# Designing a minibinder against a Closterium enzyme

The binder covers a patch of helices and loops where aromatic side chains lie among acidic and basic ones. This surface belongs to a putative gamma-glutamylcyclotransferase from the Closterium peracerosum-strigosum-littorale complex.

Target sequence: MAAAVAASAAASTAASTPVFVYGTLMADEVLHALLDRVPASAPARLPNFTRHSIKGRQYPAIIPKADDSVLGKLLFNLSPPEMDLFDAFEDVEYVRHLVSVQGLAAGREAQREEETKAFVYVWGNVEDPDLHGSWDYEVWRCKWLASYVTMCQEFAQEWSEGGSWSGIEHRETLQAKGPSS

Starting binder, 75 residues: MSRLAITRERAEEIIDEVIDSRGFGPAEVLAPVRDPADREDVRRIVFAAAKREPLENYSREELVEAVAEQLERRR

Co-folded model of the target and the binder:
Amino acid sequence: MAAAVAASAAASTAASTPVFVYGTLMADEVLHALLDRVPASAPARLPNFTRHSIKGRQYPAIIPKADDSVLGKLLFNLSPPEMDLFDAFEDVEYVRHLVSVQGLAAGREAQREEETKAFVYVWGNVEDPDLHGSWDYEVWRCKWLASYVTMCQEFAQEWSEGGSWSGIEHRETLQAKGPSS
Amino acid sequence: MSRLAITRERAEEIIDEVIDSRGFGPAEVLAPVRDPADREDVRRIVFAAAKREPLENYSREELVEAVAEQLERRR
């Protein structure tokens, strides 16, 4: 047991670009349903983006917006398979970007903001007319959390049973064919 | 019979298997889908829909059309 834990920690460190989350993935219950664990996290701010509701969807989107910012959290130590799951879960509506995120110090005074590179899922159509207003996490949580968690549990089960999801050729063949190494 | 009619008939079979159940979710829609290629396509659209709202909030026609469109797009 101890040796397995140590090996897992080493593997996690090797694949350690954090993910900034700002919507339904802020809920520990959702993370547990998808990953069978709750990743370590810290509060953070993403500058120069704004978070909107989306007509017809319970989850939010972000798009670039000068002089605005989005509060959320960083998730640390996601493994490559866990990132593949997030990519599948966010599907085609979002594009994964690499951005600079400002960590927020917990405690009595959050006076220093340290920048960290992180992945984030940005809405693919920045001029989408369905984007509107703001998105309220607590309202979403009260209304939708239980059914959303059930859906996430089913997604994770299908993910683990469907080898075709890890059939990387359908998803990632764009890069695998390039390198001669 | 046209290709669209074939894919719609198949989509109706998939959806009608589960629509009578209250509170059905993606797992129930996927259970009758045995062909691996069909399952992959239906899986994506069903979870995309369920992510937006619980599947029981959609009409039969909305679900049938979403599934039929995916099956037709594959070929």

All structures and outcomes here are computed, with no laboratory measurement behind them. Each round makes swaps in the binder and compares the result with the working design, the best so far.

## Round 1: R43Q

Binder R43, in helix 3, forms a salt bridge with target E158 and packs against it and W165. What does R43Q do?

Prediction: Predicted affinity is far lower, and no reliable pose emerges. Shorter, neutral glutamine cannot form the salt bridge, a likely cause.

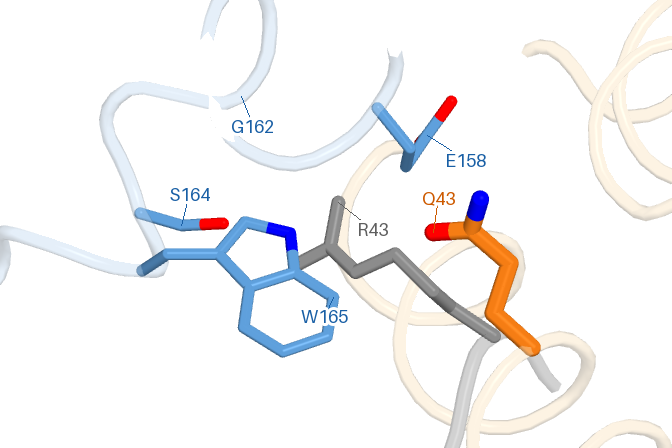
R43Q overlaid on the earlier pose near target E158 and W165, with the old side chain gray, the new one orange and target residues blue. Here and below, any dashes link polar atoms that lie close in one sampled model; the text goes by what most predictions agree on, which may be fewer bonds.

## Round 2: L30W

Binder L30, in helix 2, rests against target E158. How does tryptophan fare there?

Prediction: The variant is predicted to bind much worse. The binder shifts, W30 finds no lasting contact, and binder R39 loses its salt bridge to E158. The ring is probably too bulky here.

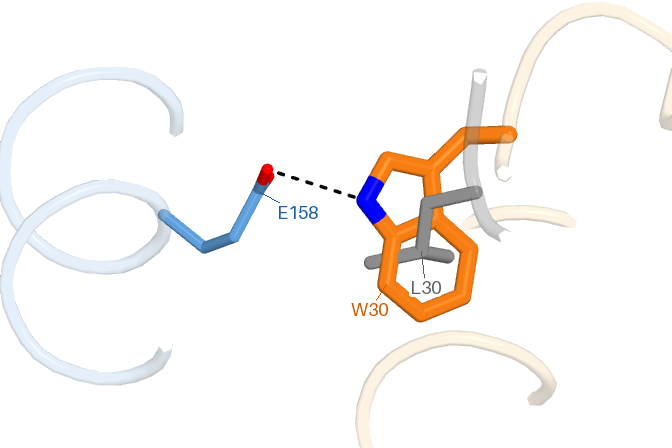
L30W beside target E158.

## Round 3: L30V/E40D/K51L

Binder L30 meets target E158, and E40 grazes target S164 and H170. Binder K51, in helix 3, lies against target Y59, F89 and M151 and hydrogen-bonds to Q58 and the F89 backbone. What follows from swapping all three?

Prediction: Predicted binding is greatly reduced, with no dependable pose. Leucine lacks lysine's hydrogen-bonding amine, which may matter, but no swap can be singled out.

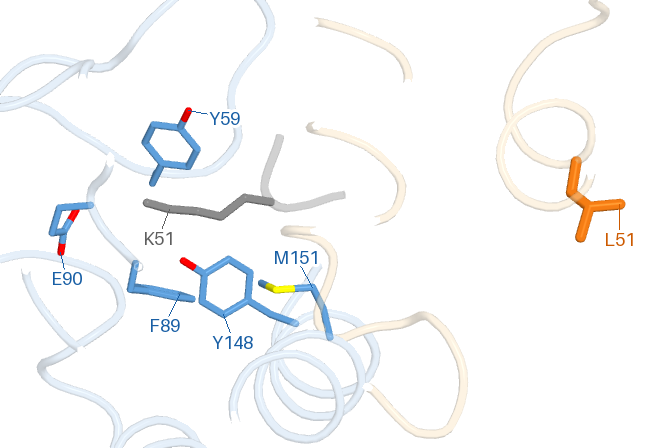
K51L overlaid on the earlier pose near target Y59, F89 and M151.

## Round 4: G25R/A27Y/R44Y

Binder G25, in a loop, brushes target E154, while A27 packs on E154 and bonds to it through the backbone. Binder R44 skims target D91. What does this combination do?

Prediction: It is a far poorer predicted binder. Y27 meets target E154 and E158, and Y44 meets W165 and G167, but the pose moves and the R39 bridge to E158 breaks. Added bulk may displace the binder.

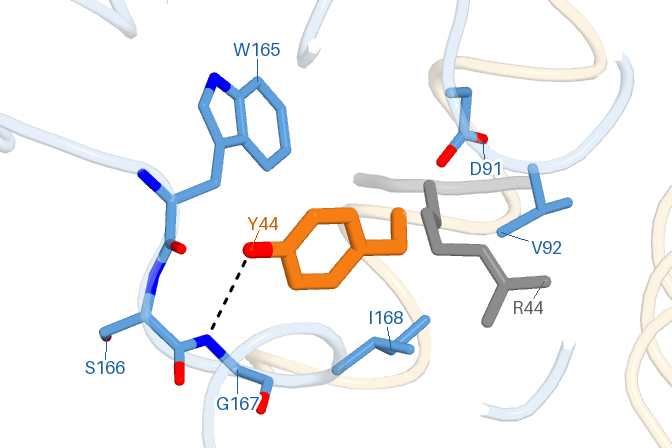
R44Y near target D91, W165 and G167.

## Round 5: P54M

Binder P54, in the loop after helix 3, sits against target W144. What happens with methionine?

Prediction: The swap is predicted to be severely damaging, leaving the placement uncertain. Proline's rigid ring may hold the loop in shape.

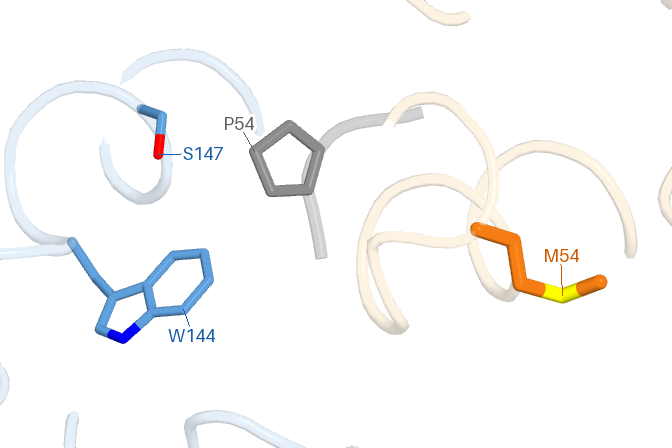
P54M overlaid on the earlier pose near target W144 and S147.

## Round 6: R43H/A50Q/K51D

In binder helix 3, R43 pairs with target E158, A50 grazes target Q58 and M151, and K51 bonds to the target F89 backbone. How do these swaps fare?

Prediction: Predicted affinity is much lower, with no convincing pose. Histidine probably cannot replace the arginine bridge, and aspartate cannot donate lysine's hydrogen bond, though their effects are not separated.

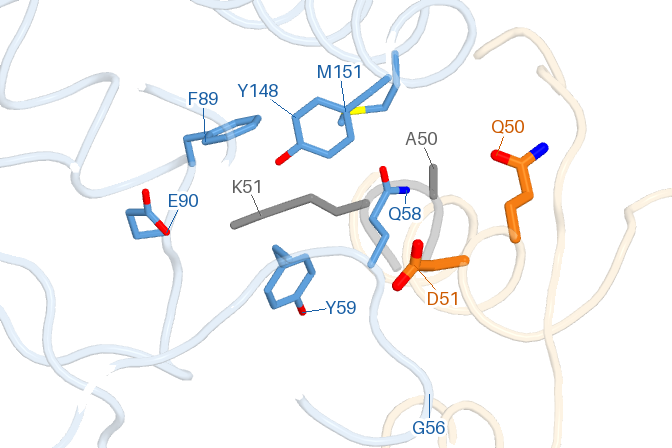
K51D and A50Q overlaid on the earlier pose near target Q58, F89 and M151.

## Round 7: E53G

Binder E53, a loop residue, packs against target W144. What does removing its side chain do?

Prediction: Predicted binding is improved, and E53G enters the working design. G53 only brushes target Q58 and W144. Binder P26 gains packing on target E154, while R52 loses it on target Y59. Glycine may let the loop settle more comfortably.

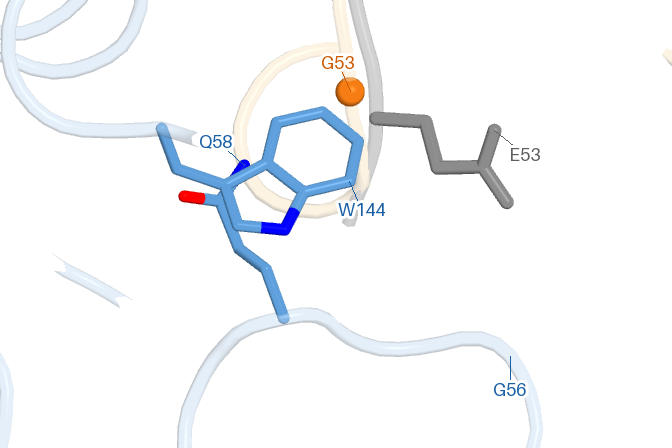
E53G near target G56, Q58 and W144.

## Round 8: R43F/E69L/Q70L

Binder R43 bridges to target E158. In helix 4, E69 pairs with target R57, and Q70 has no regular partner. What do hydrophobic replacements do?

Prediction: The variant is predicted to bind far worse. The pose shifts as F43 packs on target F155, E158 and W165, L69 loses contact, and L70 grazes target D91 and V92. The new packing apparently cannot repay the lost salt bridges.

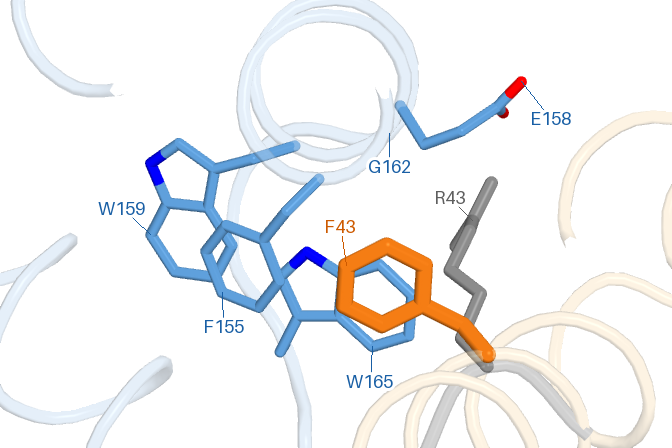
R43F among target F155, E158 and W165.

## Round 9: S2E/P32L/R73K

Binder S2 and P32 make no stable target contact. Binder R73, in helix 4, pairs with target E93, packs on V92 and lies near R57. What does this trio of swaps do?

Prediction: The set is predicted to be advantageous and joins the working design. E2 skims target H170 and R171, L32 stays off the interface, and K73 keeps the E93 bridge without packing on V92. These contacts neither explain the gain nor show which swap earns it.

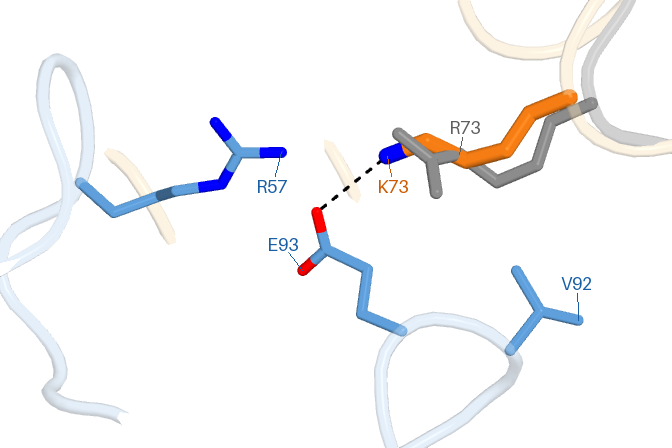
R73K near target R57, V92 and E93.

## Round 10: P54L

Binder P54 now lightly touches target W144 and S147. How does leucine fare?

Prediction: Predicted affinity is far lower, without a trustworthy pose. Since methionine gives the same result, proline's backbone constraint or compact shape probably matters more than hydrophobicity.

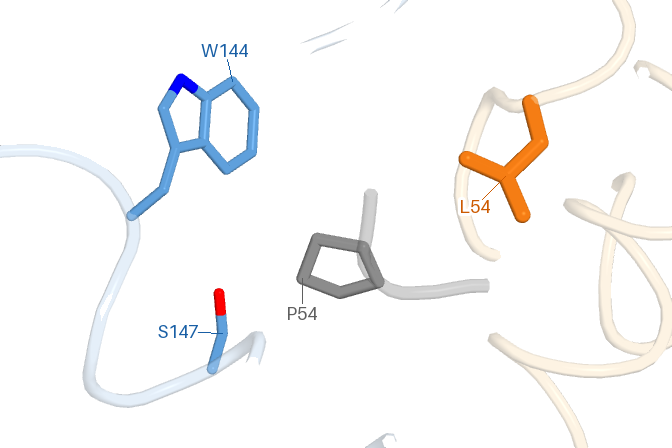
P54L overlaid on the earlier pose near target W144 and S147.

## Round 11: A27S

Binder A27, in helix 2, now has no consistent target contact. What does a hydroxyl change?

Prediction: Predicted binding is essentially unchanged, and the working design keeps alanine. S27 just reaches target E154, probably too lightly to count.

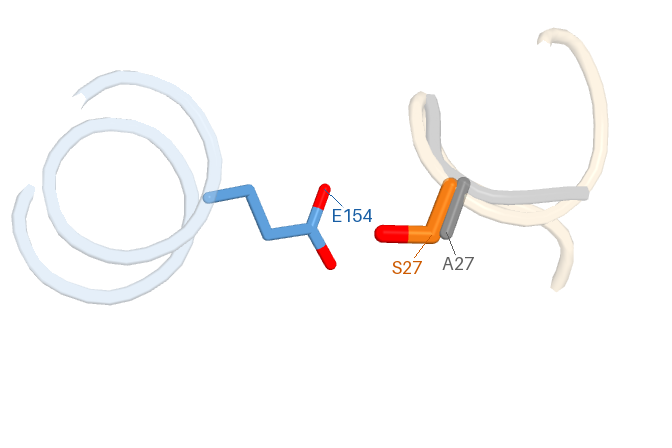
A27S beside target E154.

## Round 12: A5R

Binder A5 lies in the N-terminal loop, off the interface. What does arginine do there?

Prediction: A5R is predicted to be tolerated, without gain, and is not kept. R5 also finds no partner, which likely explains the indifference.

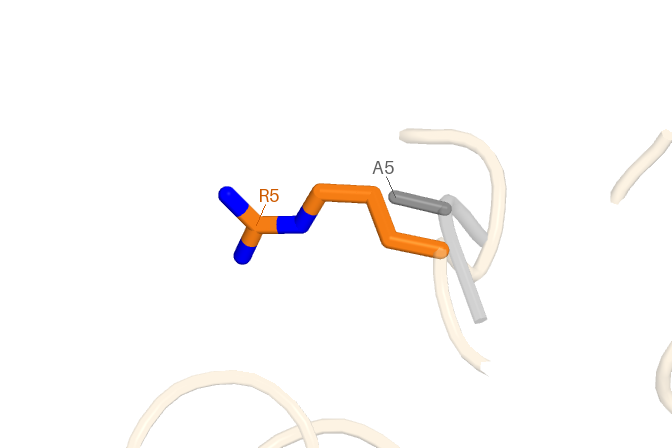
A5R, with no target residue close enough to draw.

## Round 13: P26I/R43F/K51E

Binder P26 rests on target E154, R43 pairs with target E158, and K51 lies against target Y59, F89 and M151. What follows from these swaps?

Prediction: This is a much poorer predicted binder, with no settled pose. Losing the R43 bridge and placing an acid near target E90 are plausible but unseparated causes.

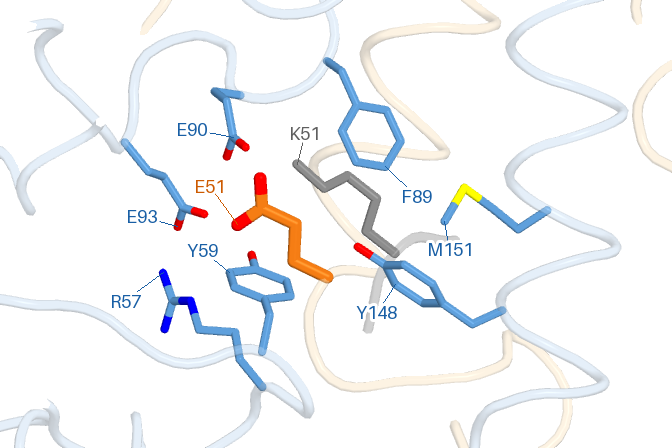
K51E overlaid on the earlier pose near target Y59, F89 and E90.

## Round 14: E2S/E28R/Q70E

Binder E2 brushes target H170 and R171, while E28 and Q70 lack lasting contacts. What does rearranging these charges do?

Prediction: Predicted affinity is about the same, so the working design stands. S2 grazes target H170, R28 has no partner, and E70 nears the like-charged target D91. Binder A27 and P54 regain packing, while R39 and R52 lose salt bridges and E40 a hydrogen bond. Gains and losses may cancel.

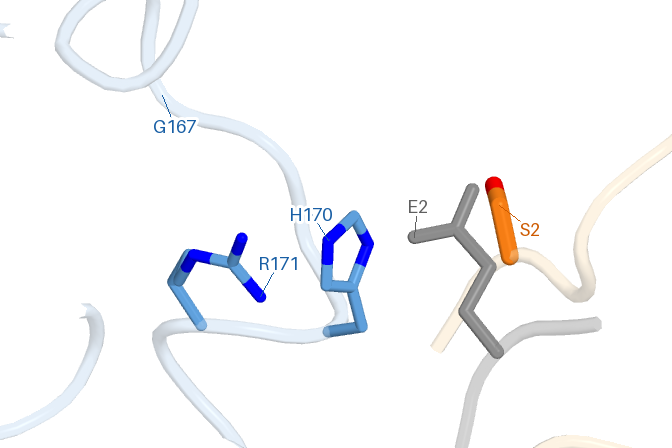
E2S near target G167, H170 and R171.

## Round 15: Y58M

Binder Y58, in a loop, makes no sustained contact with the target. How does methionine fare?

Prediction: The variant is predicted to bind worse. M58 also stays clear, yet binder E40 loses its hydrogen bond to target S166, and R52 its bridge to target E93. Tyrosine may support the binder's own fold.

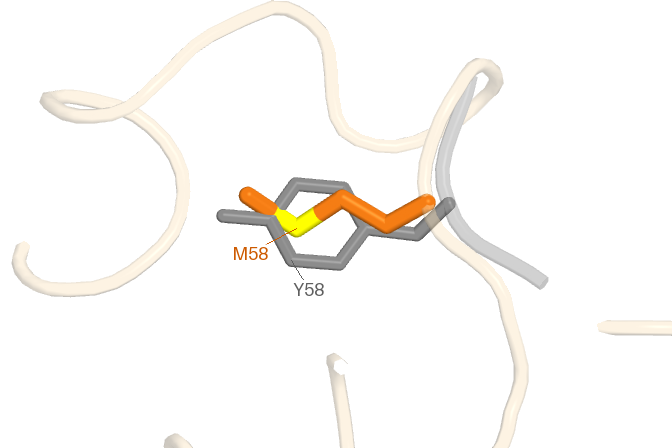
Y58M, with no target residue close enough to draw.

## Round 16: A50S

Binder A50, in helix 3, lightly touches target M151. What does serine do?

Prediction: Predicted binding is reduced. S50 makes the same light contact, so the contacts offer no explanation. Serine may suit the helix and its nonpolar neighbour less well.

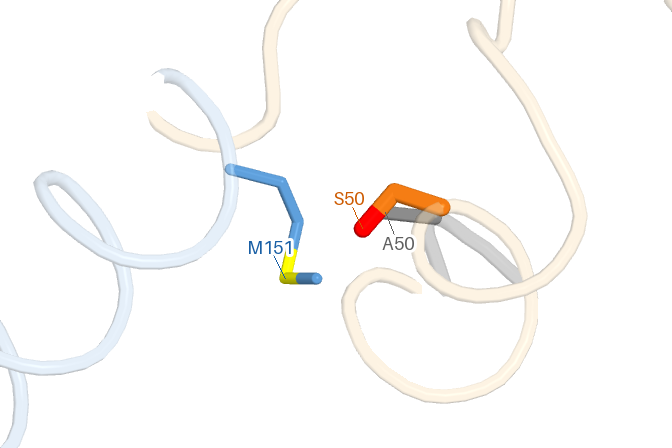
A50S beside target M151.

## What this target wants

The best design comes from round 9. It carries S2E/P32L/E53G/R73K and is predicted to bind better than the start.

Its sequence: MERLAITRERAEEIIDEVIDSRGFGPAEVLALVRDPADREDVRRIVFAAAKRGPLENYSREELVEAVAEQLEKRR

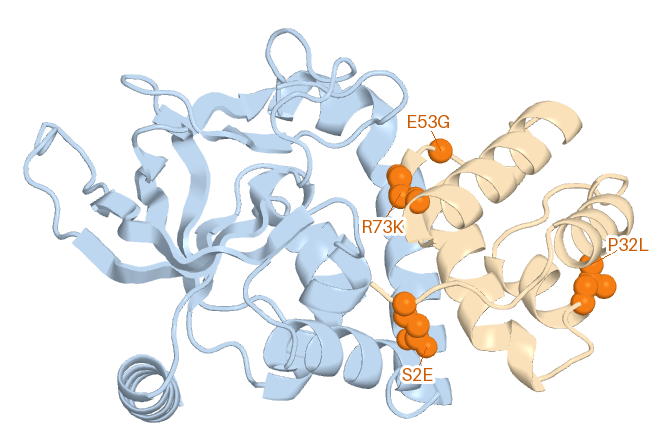
The final complex, with the target pale blue, the binder pale orange and side chains that differ from the start as orange spheres.

The predictions favor an interface built on binder helix 3. R43, joined by R39, supplies positive charge to target E158, with L30 packed alongside. Aromatic F47, never swapped, covers target M151, F155 and W165. K51 offers a long chain to target Y59 and M151 and an amine to the F89 backbone, although it is only ever changed alongside other residues.

Around this core, the modelled interface pairs opposite charges: binder R52 and K73 with target E93, binder E69 with target R57, and binder R74 with target D91. Near target W144, the predictions favor glycine at binder position 53 and proline at 54. They disfavor removing the charge at 43, placing tryptophan at 30 or serine at 50, and replacing Y58 with methionine, even though it sits off the interface.